The binder covers a surface near the N-terminus of SdhE, an FAD assembly factor from Gammaproteobacteria, where a helix bears alanines, arginines and a tryptophan. The binder itself is a helical miniprotein of 88 residues.

Target: MITAARLARLKWRARRGARELDSLLLTFVEEQWQNLDDVALGALERLLEEQDPVLLDWFLQRQLPADAAIRQLIDQILKYTCRRRQGVAGVGR

Starting design: DEEAREALEYAEEFVRQVREGLRYFLRHGNRREIERFLEDEYEAFIDLKALLDRLRESDGDAAEEYDDFYDDFAEIEALFEELLRRLQ

Computed backbone of the complex, before any changes:
């Protein structure tokens, strides 16, 4: 189980100040932290050490990270974000 | 305990990352730059302070390490408060 201190740091690192990245990273951390195992948490911490231009290239699929756990995490974030956006659009129905 | 140690490690990292930014924006920041910096950092500062205060009250070992860290954290708090005053 993730500690309050570790979660607080993840949220701090996930807030990039850019709309595109915050809608992917900060939202994912806030809504999905309970569903991350230790491998995914470690990959998330390493991913968050990267500079914003590198992260944007990864999420736009212009580049692939060498780290397989980070690649898997990016896929997880993109799938969650897609389903979330579809679910939000359909909530009124 | 382990959570108190993790919180202090995070706090040390936080201070290291934001101290120069706080000092820079107090000297050179315009209103928009200060607002952006606070949007990124201030909520995290408040959450961290609450976490450390809670852990200090519940964990005597953390209280000793927190006291050693206190001067740095108080400096950061004063700088945040000065930036906030400039927006009012």
């Amino acid at each position: 189980m993730i500690t309050a201190a570790r979660l607080a740091r993840l949220k701090w690192r996930a807030r990039r100040g850019a709309r595109e990245l915050d809608s992917l990273l900060l939202t994912f951390v806030e809504e999905q932290w309970q569903n991350l195992d230790d491998v995914a948490l470690g990959a998330l911490e390493r991913l968050l050490e990267e500079q914003d231009p590198v992260l944007l290239d990864w999420f736009l699929q212009r580049q692939l990270p060498a780290d397989a756990a980070i690649r898997q995490l990016i896929d997880q974030i993109l799938k969650y974000t897609c389903r979330r956006r579809q679910g939000v659009a359909g909530v009124g129905r | 305990d382990e959570e108190a140690r993790e919180a202090l490690e995070y706090a040390e990292e936080f201070v290291r990352q934001v101290r120069e930014g706080l000092r820079y924006f107090l000297r050179h920041g315009n209103r928009r730059e200060i607002e952006r910096f606070l949007e990124d950092e201030y909520e995290a500062f408040i959450d961290l302070k609450a976490l450390l205060d809670r852990l200090r009250e519940s964990d005597g070992d953390a209280a000793e390490e927190y006291d050693d860290f206190y001067d740095d954290f108080a400096e950061i708090e004063a700088l945040f408060e000065e930036l906030l005053r400039r927006l009012q």

All structures and outcomes here are computed predictions about the interface, not measurements. Each step edits the binder and is compared with the running best, initially the starting design.

## Step 1: positions 6 and 51

Q: Give me a call on E6A + L51Y: keep, cut, or indifferent?

A: Cut; predicted binding worsens sharply. Binder Glu6, in helix 1, hydrogen-bonds to target Thr3, and binder Leu51, in helix 2, rests on target Ala5. The variant has no reliable pose. Alanine cannot make that side-chain bond and tyrosine may be too bulky, so either could be responsible.

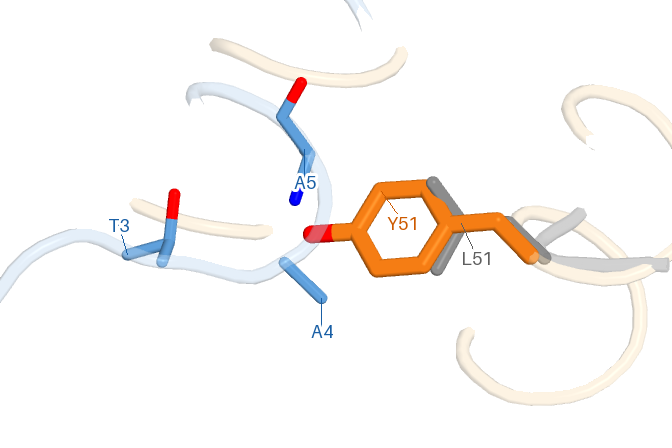
L51Y overlaid on the earlier pose near target Thr3, Ala4 and Ala5, with the old side chain gray, the new one orange and target residues blue. Dashes in these pictures mark polar contacts in a single prediction; a bond that most other predictions lack is treated as absent in the text.

## Step 2: positions 17 and 51

Q: Does the binder bind the target better with Q17N + L51H?

A: No, the prediction is far worse, and the placement becomes uncertain. Binder Gln17, in helix 1, lies against target Trp12, which the shorter asparagine may struggle to reach. Histidine also puts a polar ring where leucine meets target Ala5's methyl group.

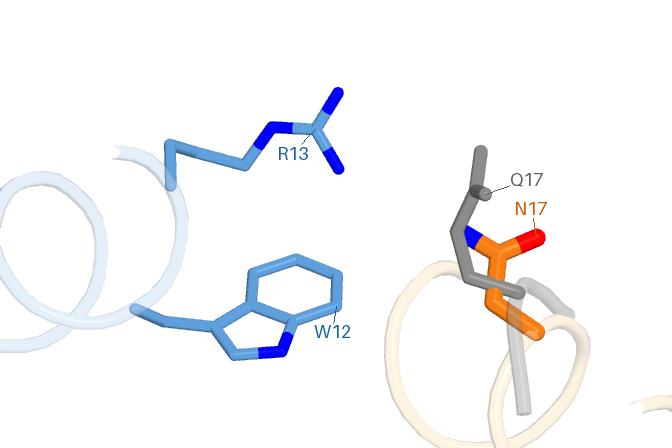
Q17N overlaid on the earlier pose near target Trp12 and Arg13.

## Step 3: positions 6 and 39

Q: Would the E6D + E39R variant be a stronger or a weaker candidate for binding the target?

A: Much stronger, by prediction, and it becomes the running best. Binder Asp6 keeps the hydrogen bond to target Thr3 and now nestles against it. Binder Glu2 also reaches Thr3, while binder Glu3 gains contact with target Ala4 and a hydrogen bond to Ala5's backbone. The shorter acid may let helix 1 settle closer. Binder position 39, in helix 2, only grazes target Arg15 with either charge. Neither edit can take sole credit.

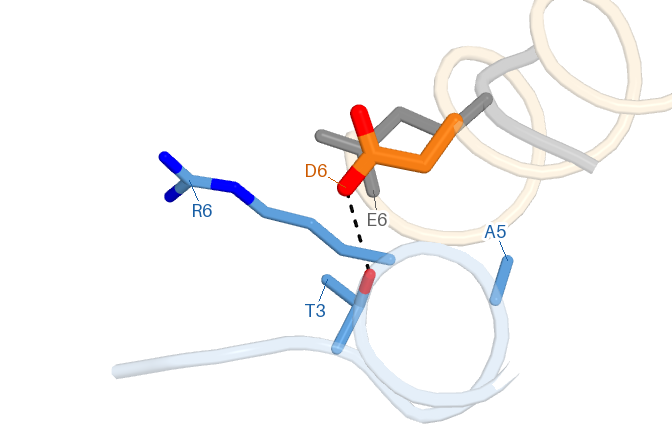
E6D near target Thr3, Ala5 and Arg6.

## Step 4: positions 2 and 7

Q: Keep, cut, or indifferent on E2L + A7W?

A: Cut; modelled binding drops steeply, with no dependable pose. In helix 1, binder Glu2 leans on target Thr3 and binder Ala7 just brushes target Ala5. Tryptophan may overfill that gap, though replacing the glutamate with greasy leucine could also hurt.

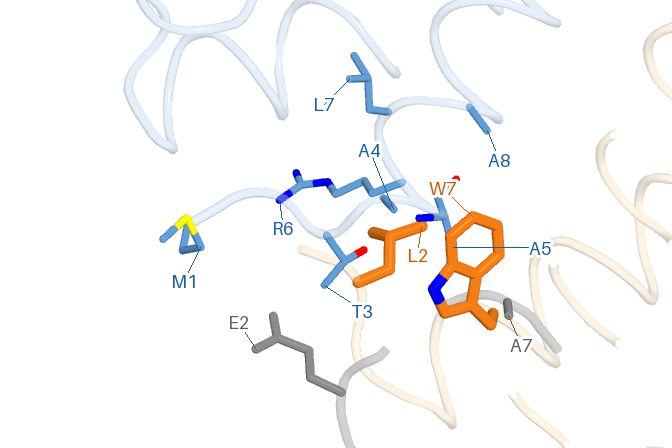
E2L + A7W overlaid on the earlier pose near target Thr3, Ala4 and Ala5.

## Step 5: positions 6 and 41

Q: Is binding better with D6E + E41Q?

A: No, it is predicted to be about the same, so the running best stands. Binder Gln41, in helix 2, hydrogen-bonds to target Trp12 as glutamate does, suggesting the charge is dispensable. Binder Glu6 keeps its bond to target Thr3, but the snug packing of binder positions 2, 3 and 6 disappears. That packing alone may therefore not explain step 3, unless Gln41 compensates here.

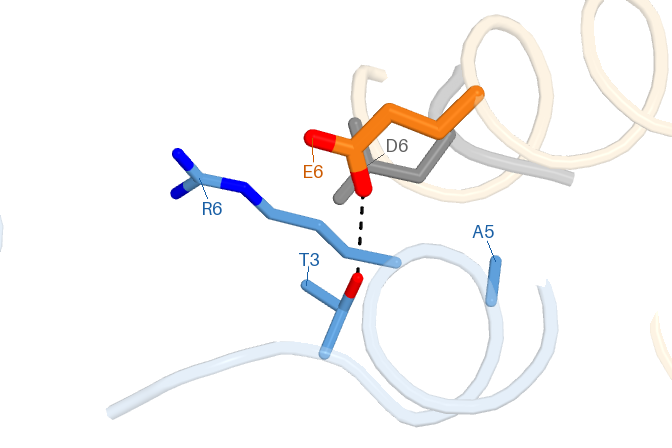
D6E near target Thr3, Ala5 and Arg6.

## Step 6: positions 9 and 40

Q: Would E9Y + D40S make a stronger or a weaker candidate?

A: Far weaker, it seems, with no clear docking predicted. Binder Glu9 only skims target Arg9, and binder Asp40 skims target Arg15 and Gly17. Such light contacts do not explain the result, although removing acids near arginines may reduce longer-range attraction.

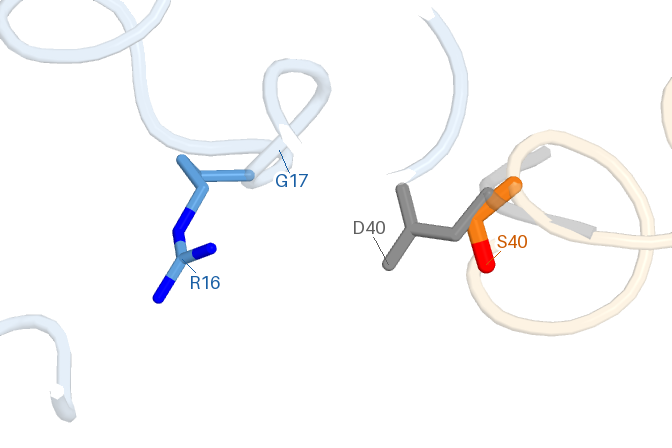
D40S overlaid on the earlier pose near target Arg16 and Gly17.

## Step 7: positions 14 and 39

Q: What is your call on F14K + R39I: keep, cut, or indifferent?

A: Cut; computed binding worsens greatly and the pose is unresolved. Binder Phe14, in helix 1, presses against target Trp12, and lysine would bring a charge into that nonpolar contact. Binder Arg39 is peripheral, making F14K the likelier cause, though it is not isolated.

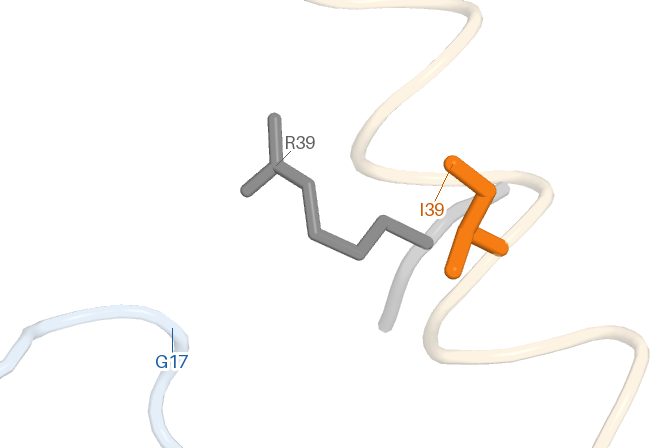
R39I overlaid on the earlier pose near target Gly17.

## Step 8: positions 10 and 14

Q: Does the binder bind better with Y10D + F14I?

A: No, far worse in the model, which cannot place it reliably. Binder Tyr10, in helix 1, spans target Ala8, Arg9 and Trp12, a surface too broad for small, charged aspartate. Isoleucine keeps binder position 14 nonpolar, but its branched shape may fit Trp12 poorly.

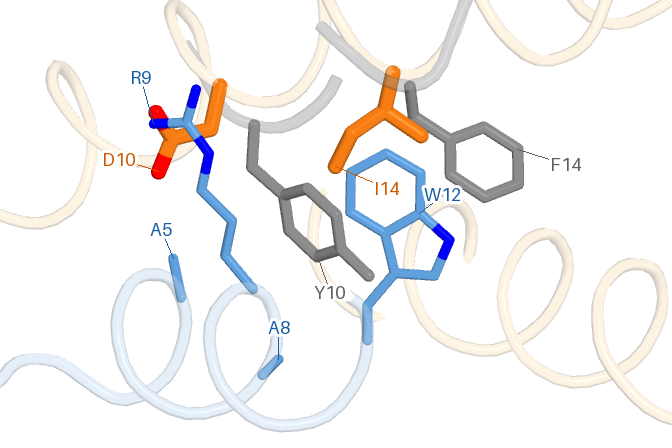
Y10D + F14I overlaid on the earlier pose near target Ala8, Arg9 and Trp12.

## Step 9: positions 9 and 14

Q: Is the E9D + F14H variant a stronger or a weaker candidate?

A: Much weaker, the prediction suggests, and without a settled pose. Binder position 9 stays acidic at the margin near target Arg9. Histidine keeps a ring at binder position 14, but one perhaps too small and polar for the contact with target Trp12.

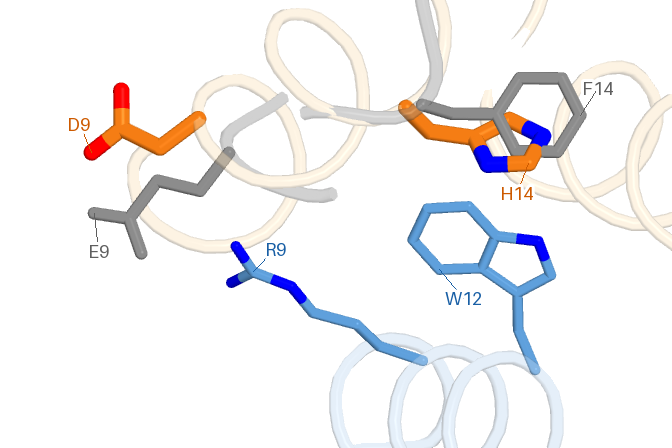
F14H + E9D overlaid on the earlier pose near target Arg9 and Trp12.

## Step 10: positions 3 and 14

Q: Give me a call on E3R + F14Q: keep, cut, or indifferent?

A: Cut; expected binding falls a long way, and no trustworthy pose emerges. Binder Glu3 hydrogen-bonds to the backbone of target Ala4 and Ala5. Exposed NH groups at the start of a helix generally suit an acid better than arginine. Glutamine also puts a polar group beside target Trp12, so both edits are suspect.

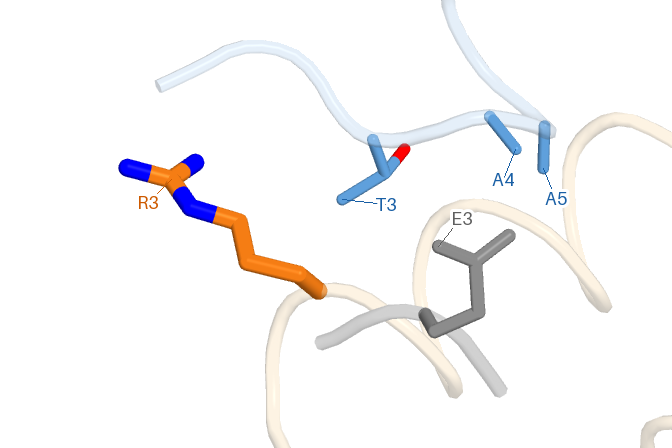
E3R overlaid on the earlier pose near target Thr3, Ala4 and Ala5.

## Step 11: position 17

Q: Does the binder bind the target better with Q17R?

A: Yes, better by prediction, and this becomes the running best. Binder Arg17 retains the contact with target Trp12 and adds a salt bridge to target Glu49, which apparently outweighs the nearby positive charge of target Arg13. In helix 2, binder Arg36 now touches target Gly17 and hydrogen-bonds to its backbone. Binder Asp40 meets target Arg15, while binder Ala44 slips off Trp12.

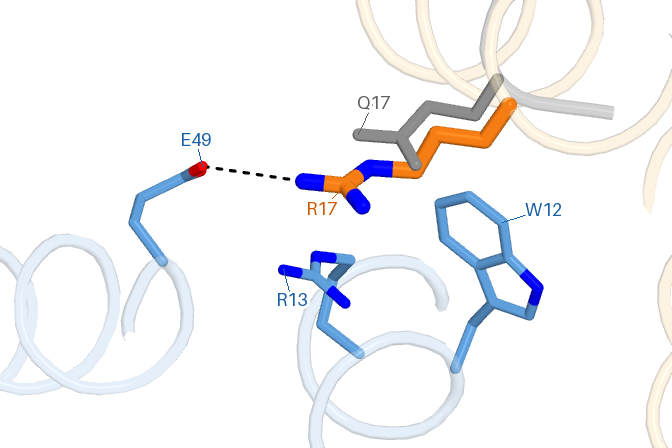
Q17R near target Trp12, Arg13 and Glu49.

## Step 12: positions 40 and 41

Q: Would the D40Q + E41H variant be a stronger or a weaker candidate?

A: Stronger, the model suggests, so both edits join the running best. Binder His41 keeps the hydrogen bond to target Trp12 and also lays its ring against it. Binder position 40 trades contact with target Arg15 for Arg16. Binder Arg36 shifts its backbone bond from target Gly17 to Arg16 and gains a salt bridge to target Asp52, while binder Arg17 now lies along target Arg13. Fuller enclosure of Trp12 plausibly helps, but neither edit is tested alone.

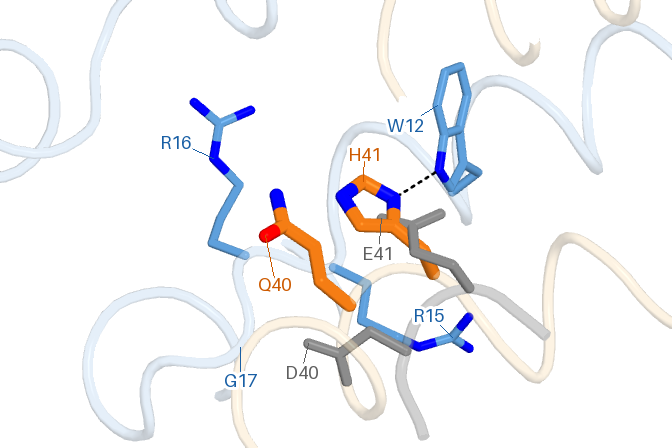
D40Q + E41H near target Trp12, Arg15 and Arg16.

## Step 13: positions 13 and 44

Q: Keep, cut, or indifferent on E13K + A44V?

A: Cut; predicted binding worsens severely, leaving the pose in doubt. Binder Glu13 sits against target Arg9 and Trp12 and forms salt bridges with Arg9 and Arg13. Lysine would repel those arginines, probably outweighing any attraction to nearby target Glu49. Binder Ala44 is back against Trp12 in the running best, where valine may crowd it.

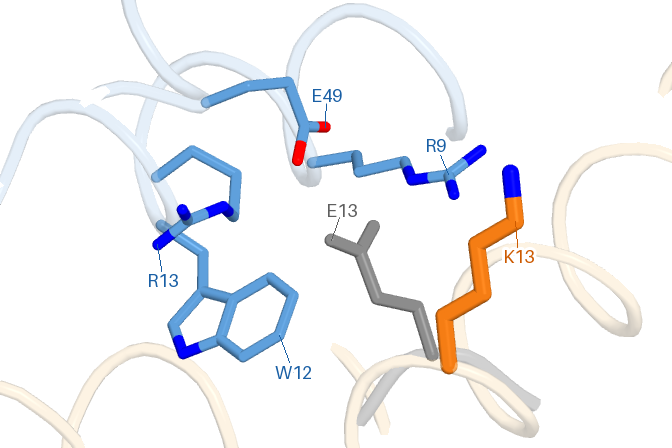
E13K overlaid on the earlier pose near target Arg9, Trp12, Arg13 and Glu49.

## Step 14: positions 10 and 14

Q: Is binding better with Y10M + F14M?

A: No, it is predicted to be worse. Binder Met10 still covers target Ala8, Arg9 and Trp12, and binder Met14 still meets Trp12, but binder Glu13 loses its packing against Arg9. Flexible chains may reach the same partners yet fit less firmly than flat rings.

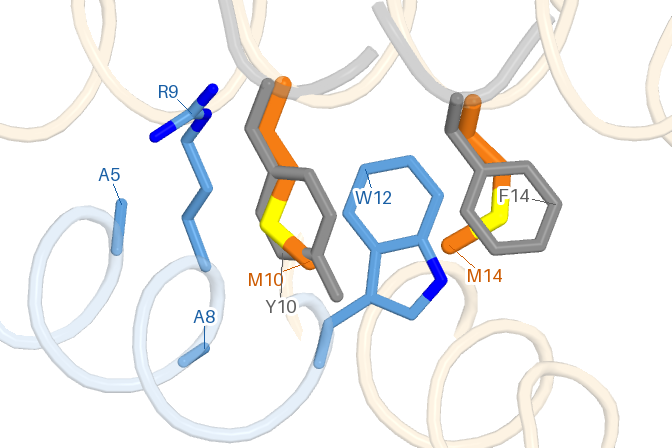
Y10M + F14M near target Ala8, Arg9 and Trp12.

## Step 15: position 14

Q: Would F14M alone make a stronger or a weaker candidate?

A: Neither; it seems equivalent in the prediction, and the running best keeps Phe14. Binder Met14 preserves the contact with target Trp12, so an aromatic ring appears optional here. This points to Y10M as the cost in step 14, at least alongside Met14.

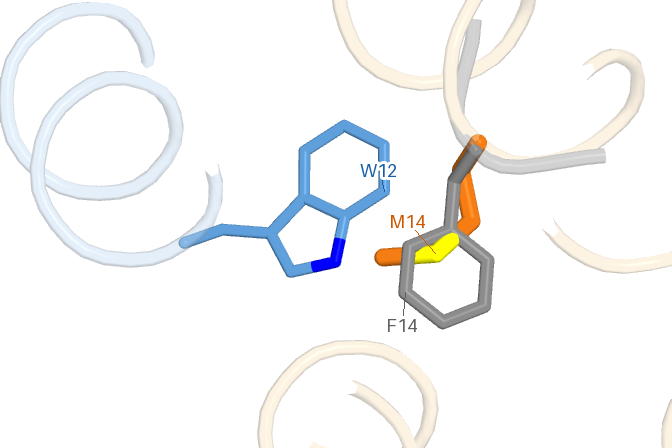
F14M beside target Trp12.

## Step 16: positions 10 and 47

Q: Your call on Y10M + D47E: keep, cut, or indifferent?

A: Cut; modelled binding is far worse, with no convincing placement. Binder Asp47, in helix 2, has no stable target contact, so suspicion again falls on removing Tyr10's ring from target Ala8, Arg9 and Trp12. The drop exceeds that in step 14, however, so D47E may contribute.

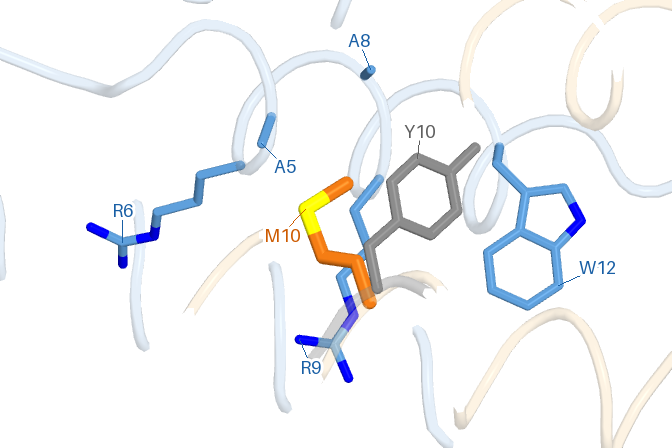
Y10M overlaid on the earlier pose near target Ala8, Arg9 and Trp12.

## What the target wants

The overall best comes from step 12 and carries E6D + Q17R + E39R + D40Q + E41H. It is predicted to bind far better than the start, with a confidently modelled interface.

Final design: DEEARDALEYAEEFVRRVREGLRYFLRHGNRREIERFLRQHYEAFIDLKALLDRLRESDGDAAEEYDDFYDDFAEIEALFEELLRRLQ

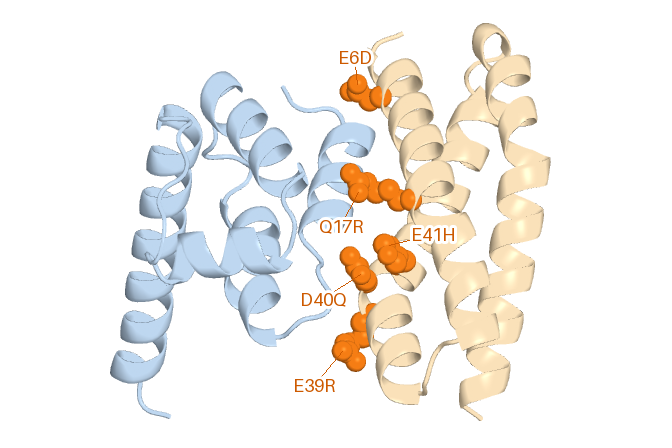
The final complex, with the target pale blue, the binder pale orange and side chains that differ from the start as orange spheres.

The predictions favor enclosing target Trp12. On the binder, that means tyrosine at 10, phenylalanine or methionine at 14, a hydrogen-bonding side chain such as histidine at 41, and small alanine at 44.

Around this center they favor matched charges: binder Glu13 for target Arg9 and Arg13, binder Arg17 for target Glu49, binder Arg36 for target Asp52, and binder Glu43 for target Arg15. Binder Arg39 and Gln40 meet the target loop at Gly17 and Arg16. Near the target's N-terminus, the favored design has acids at binder positions 3 and 6 accepting hydrogen bonds, with binder Leu51 against target Ala5.

The predictions argue against losing the ring at binder position 10, polar residues at 14, positive charge at 3 or 13, and extra bulk at 7, 44 or 51. These warnings come from paired edits, so each remains an inference.